# Designing a nanobody against a sce7725 family protein

Our target is a sce7725 family protein from Prevotella corporis.

Target sequence: MYYPLLRGRQFELLALRGLSDDARYRQFVIPIIEPVRLDLKSLQLANDKFAECDCHSYLIVNPSVGEIADDDSPQLISDFLHNPAEKGLAFRPAFLCDEWLLENKGQLKSFNNALLVCMNVNSTSKCKFT

Starting nanobody, numbered sequentially along the chain: QVQLQESGGGLVQAGGSLRLSCAVSGITVSNAYMYWYRQAPGKQRELVAIIYTRGNTKYADSAKGRFTISRDNTKNTVYLQMDNLKPEDTAVYYCNAFYKSTDYWGQGTQVTVSS

Here is the predicted structure of the unmutated complex.
Amino acid sequence: MYYPLLRGRQFELLALRGLSDDARYRQFVIPIIEPVRLDLKSLQLANDKFAECDCHSYLIVNPSVGEIADDDSPQLISDFLHNPAEKGLAFRPAFLCDEWLLENKGQLKSFNNALLVCMNVNSTSKCKFT
Amino acid sequence: QVQLQESGGGLVQAGGSLRLSCAVSGITVSNAYMYWYRQAPGKQRELVAIIYTRGNTKYADSAKGRFTISRDNTKNTVYLQMDNLKPEDTAVYYCNAFYKSTDYWGQGTQVTVSS
């Protein structure tokens, strides 16, 4: 199983929506998406497509880059994940292992199956499900 | 049937203020992502402000500190308060609702800021 880390720009999300029709993609690939834009329309459209095709993906709740990376955006992304569209929620929560997460462990507890993404060159940090 | 109707545009001098309104029917504004966009002649439509379903707000850099998006759920109406207007704010302003993964657009209201 391959877990590519991608930024959630419009073209990347469109590409993932197109790839979701390929059975080999669905079988072997689960993307981890870091949101970057204030506008959540492209994420909602991607969620709807993935829900229809039973595709799995992760959405980072505490993004570190882009227009959306600010102090209240984790709550915004968490709200998006707790209020799914009509077609249900395809995104699973992911969290960057950073100082924000250490200070905000309650956000992690609001989810059952969160992925931890630990990005260190010289660390024994691991991705795990909670 | 979802309908969005903008009002409150007009001619104003630089430094002045306007309040735009977007009256919405067919959906409840607190159940949608509500947007203000603008489009100046010869330019692409650009984001101005967002109010999310929970009521939190975000602004484009050009609008920060001068514009305020808000809503009145009892009137099912979204507002854009525009203060310290500049000639470069001259555009058609569009209300937009994103609801159940569908865009709904108003017809726009003209704002003209004279120097």

Every structure and outcome here is a computed prediction, untested by experiment.

## Tyr33Glu/Asn56Tyr

We begin with the binder's Tyr33, in CDR1, resting on target Leu40, and Asn56, in CDR2, grazing target Leu76. In complex with the target, this variant is predicted to be affinity-neutral. Tyr56 lies against target Gln75 and Leu76, while Glu33 scarcely reaches Leu40, so gain and loss may cancel. The starting design remains the running best.

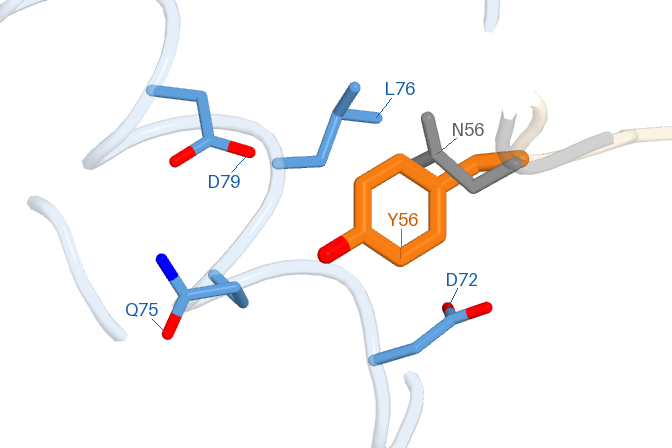
Asn56Tyr near Asp72, Gln75, Leu76 and Asp79, with the old side chain gray, the new one orange and target residues blue. Here and below, any dashes link polar atoms that lie close in one sampled model; a bond that most other predictions lack is treated as absent in the text.

## Arg54Met/Ser101Pro

Arg54, in CDR2, forms a salt bridge with target Asp79, and Ser101, in CDR3, hydrogen-bonds to target Asp48. Under these mutations, the modelled interface becomes weaker. Methionine touches Asp79 without a charge to offer, and proline loses the hydrogen bond. Either loss could be responsible.

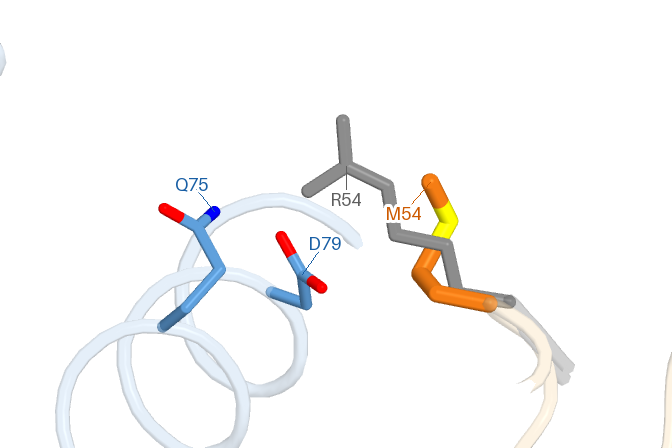
Arg54Met beside target Gln75 and Asp79.

## Lys100Tyr

Lys100, in CDR3, lies against target Glu86. We try tyrosine, and binding drops, per the model. The ring keeps that contact, but a positive charge probably suits this acidic neighbor better.

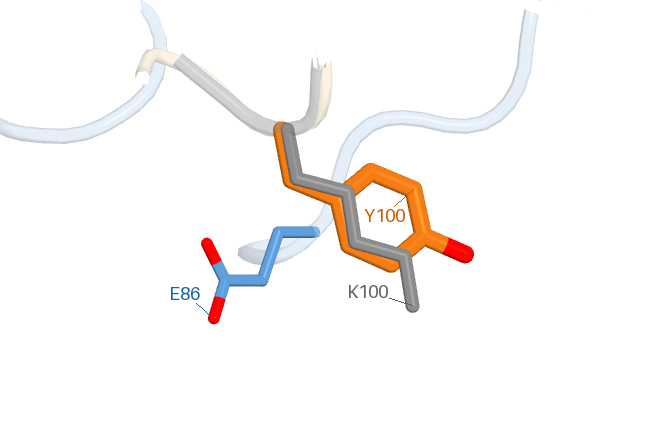
Lys100Tyr beside target Glu86.

## Tyr52Arg/Asn56Tyr

Tyr52, in CDR2, hydrogen-bonds to the backbone of target Leu38 and leans on Leu40 and Leu76, which Asn56 also brushes. This variant behaves as a severely compromised binder in the prediction. No reliable bound arrangement emerges. Since Tyr56 was tolerated earlier, suspicion falls on putting charged arginine between leucines.

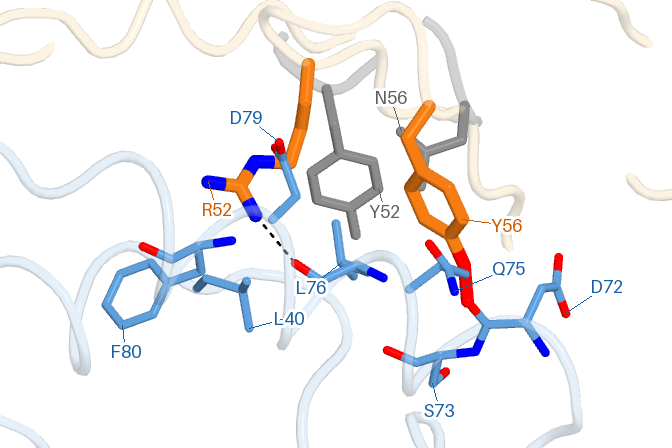
Tyr52Arg/Asn56Tyr near target Leu40, Asp72, Leu76 and Phe80.

## Tyr33Gln/Ile50Leu

Tyr33 contacts target Leu40, and Ile50, in CDR2, contacts target Leu38. When these mutations enter the running best, predicted binding holds steady. Leu50 preserves the hydrophobic contact, while Gln33 only skims Leu40. The pair seems tolerated, but we leave it behind.

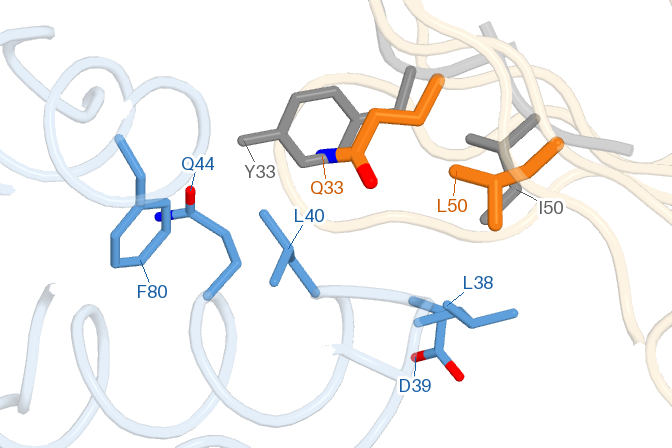
Tyr33Gln/Ile50Leu near target Leu38, Leu40 and Gln44.

## Lys58Arg/Phe98Asn

Lys58, in CDR2, touches target Leu38 and forms salt bridges with Asp70 and Asp72. Phe98, in CDR3, covers target Lys41, Gln44 and Leu45. Together, the mutations are predicted to enhance affinity, and we carry both forward.

Arg58 gives up Asp70 but keeps Leu38 and Asp72, adding hydrogen bonds to Ser73 and the Ile68 backbone. Asn98 hydrogen-bonds to Gln44, and the binder's Asn56 now bonds to Asp72. Arginine's broad donor group may suit this oxygen-rich patch, though neither mutation is isolated.

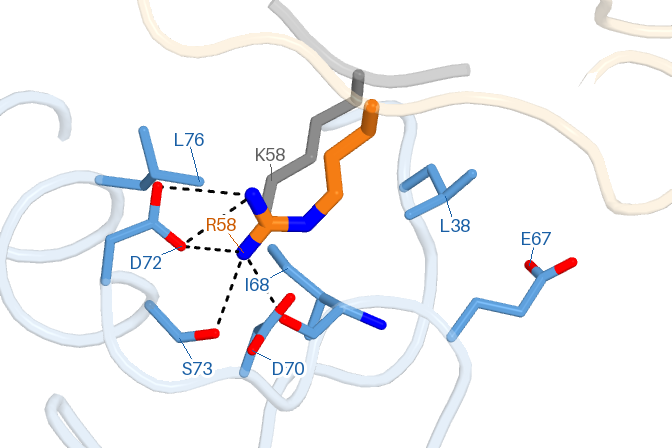
Lys58Arg near target Leu38, Ile68, Asp70, Asp72 and Ser73.

## Tyr33Ile/Tyr52Gln

Tyr33 now meets target Leu40 and Gln44, while Tyr52 still engages Leu38, Leu40 and Leu76. Under these mutations, the interface is expected to become much weaker. The complex cannot be modelled with confidence. Removing both rings plausibly leaves Leu40 uncovered, but we cannot apportion the blame.

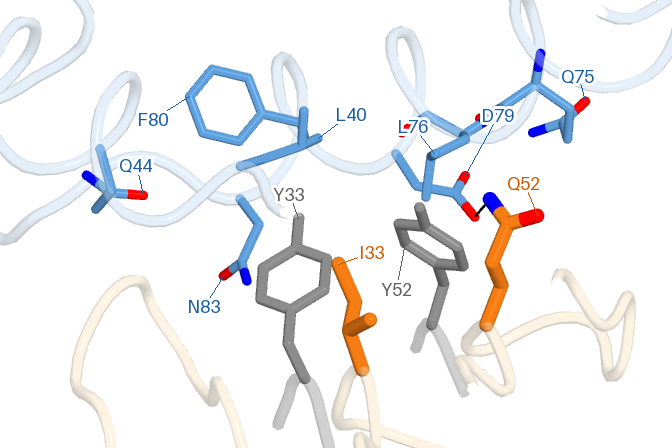
Tyr33Ile/Tyr52Gln near target Leu40, Gln44 and Leu76.

## Thr53Tyr

Thr53, in CDR2, only just reaches target Asn83. We try tyrosine, and modelled binding rises. Tyr53 settles against Asp79 and Asn83 and hydrogen-bonds to the Asp79 backbone. The longer side chain apparently spans a gap that threonine could not, and it joins the running best.

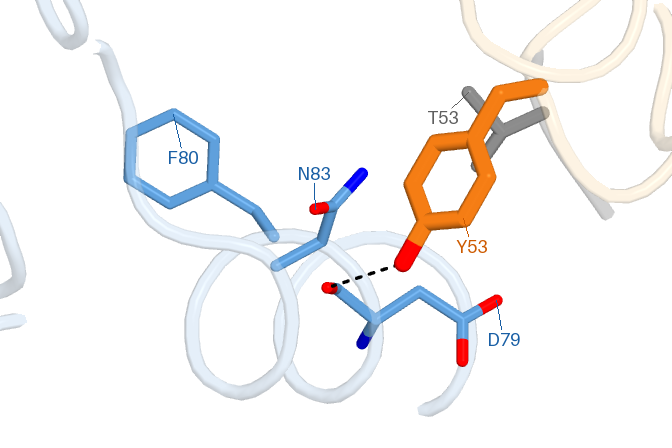
Thr53Tyr beside target Asp79, Phe80 and Asn83.

## Asp103Ile

Asp103, in CDR3, makes a salt bridge with target Lys41. The isoleucine variant behaves as a greatly compromised binder in the model. Ile103 still touches the lysine but cannot balance its charge. New hydrogen bonds from the binder's Tyr35 and Tyr37 to target Asp39 do not compensate, suggesting that the charge pair matters a great deal.

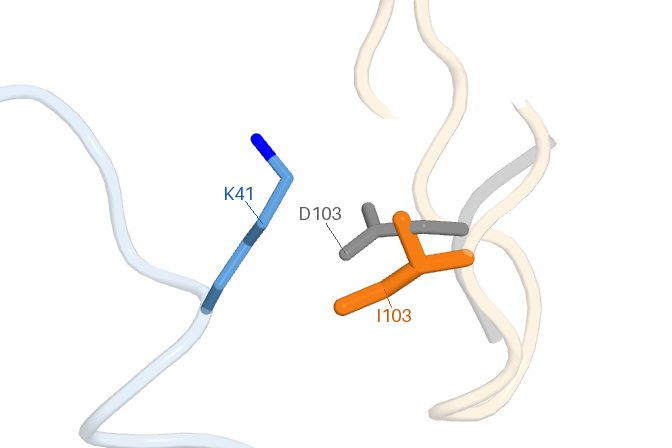
Asp103Ile beside target Lys41.

## Tyr59His

Tyr59, in CDR2, makes only glancing contact with target Leu38. When histidine is introduced, predicted binding holds steady. His59 is equally peripheral, which probably explains the indifference, and we keep tyrosine.

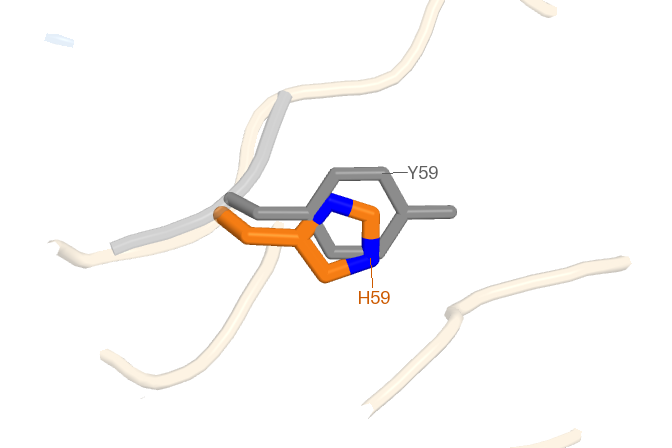
Tyr59His, with no target residue close enough to be drawn.

## Asn96Asp/Asn98Phe

In CDR3, Asn96 hydrogen-bonds to target Lys41, while Asn98 touches Lys41 and bonds to Gln44. This pair, which restores the original Phe98, is predicted to enhance affinity and becomes the running best.

Asp96 forms a salt bridge with Lys41, and Phe98 lies across Lys41 and Gln44. The lysine now has acids at its charged tip and a ring alongside, a plausible benefit that we cannot assign to either mutation alone.

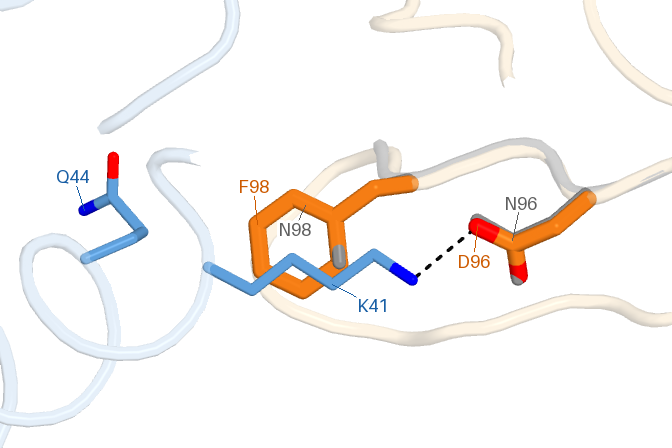
Asn96Asp/Asn98Phe beside target Lys41 and Gln44.

## Tyr52Gly

Tyr52 bonds to the backbone of target Leu38 and rests on Leu40 and Leu76. With glycine here, the computed interface becomes far weaker. Gly52 hardly contacts the target, and neighboring Tyr53 loses its bond to target Asp79. This single mutation supports our earlier suspicion that Tyr52 is an anchor.

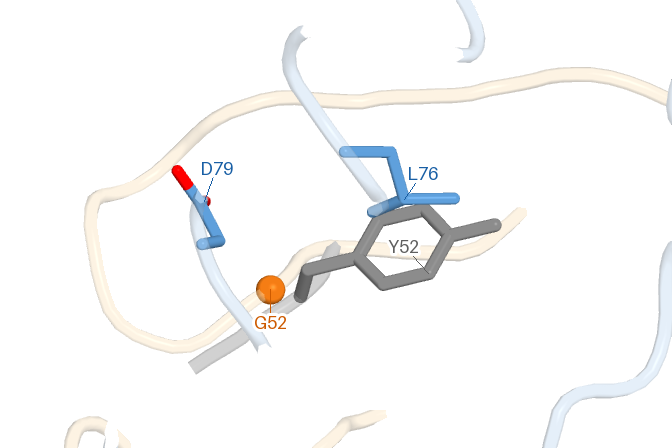
Tyr52Gly near target Leu76 and Asp79, with the old binder superimposed on the new pose.

## Tyr33Met

Tyr33 sits against target Leu40. We try methionine, and binding drops, per the model. Met33 keeps that contact, but the binder's Tyr53 leaves target Asp79 and bonds to Gln44. Perhaps the ring at 33 helps position Tyr53, a role it would not have had when the glutamate and glutamine variants were tolerated.

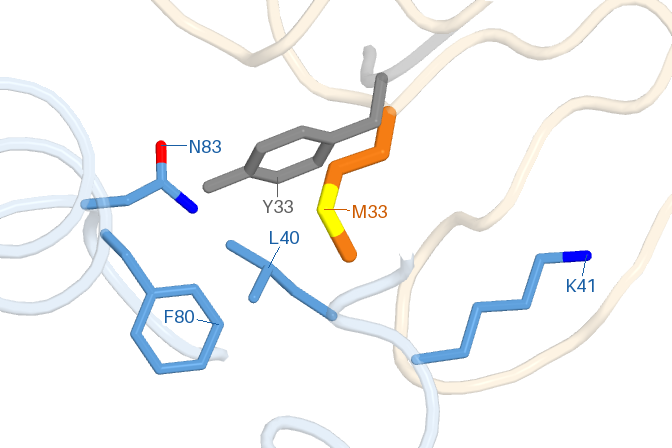
Tyr33Met near target Leu40, Lys41, Phe80 and Asn83.

## Tyr99Lys/Ser101Phe

In CDR3, Tyr99 contacts target Ala85, and Ser101 hydrogen-bonds to target Asp48 and Glu86. This variant is predicted to be a severely compromised binder. No trustworthy pose is found, so we have no new contacts to inspect. Phenylalanine cannot supply serine's hydroxyl, and lysine may suit the alanine poorly.

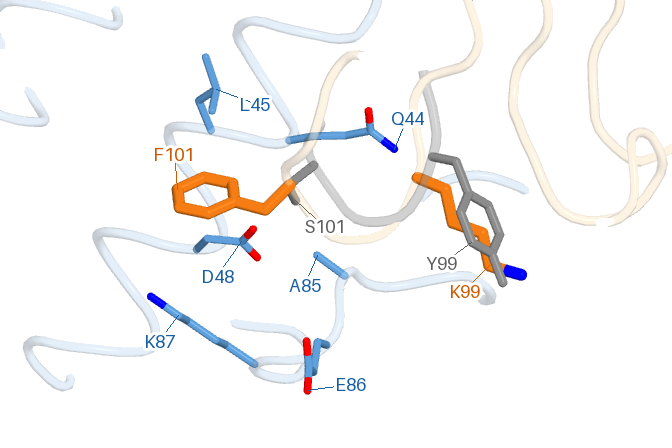
Tyr99Lys/Ser101Phe near target Asp48, Ala85 and Glu86.

## Tyr35Phe/Tyr59Glu

Tyr35, in CDR1, lies against target Asp39 and Lys41, while Tyr59 brushes Leu38. When both mutations are introduced, modelled binding holds steady. Phe35 keeps the same contacts, suggesting that the hydroxyl is dispensable, and Glu59 stays at the margin. The running best is unchanged.

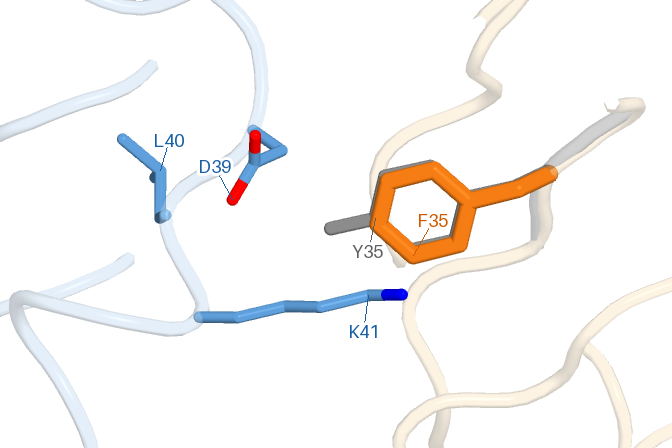
Tyr35Phe beside target Asp39, Leu40 and Lys41.

## Asn31Asp/Ser101Phe

Asn31, in CDR1, grazes target Ala85, and Ser101 bonds to Asp48 and Glu86. This variant is predicted to reduce affinity. Asp31 makes no lasting contact. Phe101 touches target Gln44 and Asp48, but serine's hydrogen bonds disappear, as does the bond from the binder's Lys100 backbone to Glu86. Those losses probably contribute, and the milder decline here suggests that Tyr99Lys added harm earlier.

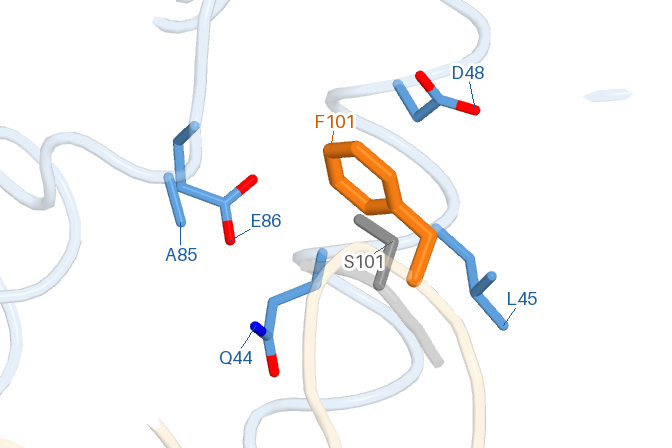
Ser101Phe near target Gln44, Asp48 and Glu86.

## The resulting design

The overall best carries Thr53Tyr/Lys58Arg/Asn96Asp, with Phe98 restored. It is predicted to bind far better than the starting design, through a confidently modelled interface.

Its sequence is: QVQLQESGGGLVQAGGSLRLSCAVSGITVSNAYMYWYRQAPGKQRELVAIIYYRGNTRYADSAKGRFTISRDNTKNTVYLQMDNLKPEDTAVYYCDAFYKSTDYWGQGTQVTVSS

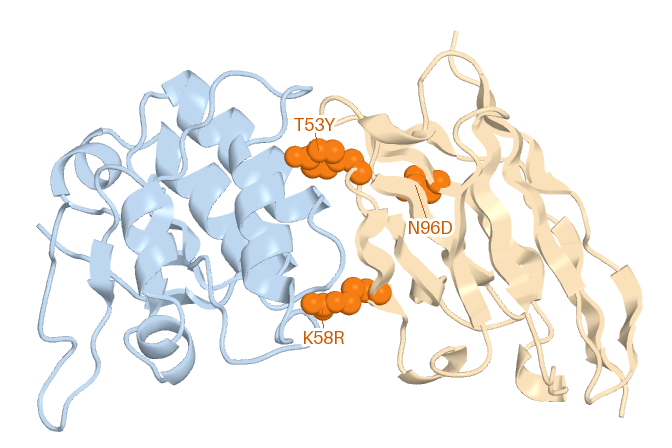
The final complex, with the target pale blue, the binder pale orange and side chains that differ from the start as orange spheres.

## What this target wants

The predictions favor tyrosine at binder position 52, against the target's Leu38, Leu40 and Leu76, and acidic partners for target Lys41. Asp103 has the clearest support there, joined in the best design by Asp96 and Phe98. They also favor Tyr53 reaching target Asp79 and Asn83, with Tyr33 retained nearby.

Around the target's acids, the preference is for positive charges and hydrogen-bond donors: Lys100 by Glu86 and, on evidence from paired mutations, Arg54 at Asp79, Arg58 at Asp72 and Ser101 at Asp48 and Glu86. Binder position 59 looks permissive, while 35 and 50 appear to accept conservative changes.

The predictions argue against removing the ring at 52, making 103 hydrophobic, or trading the polar contacts at 54 and 101 for nonpolar ones.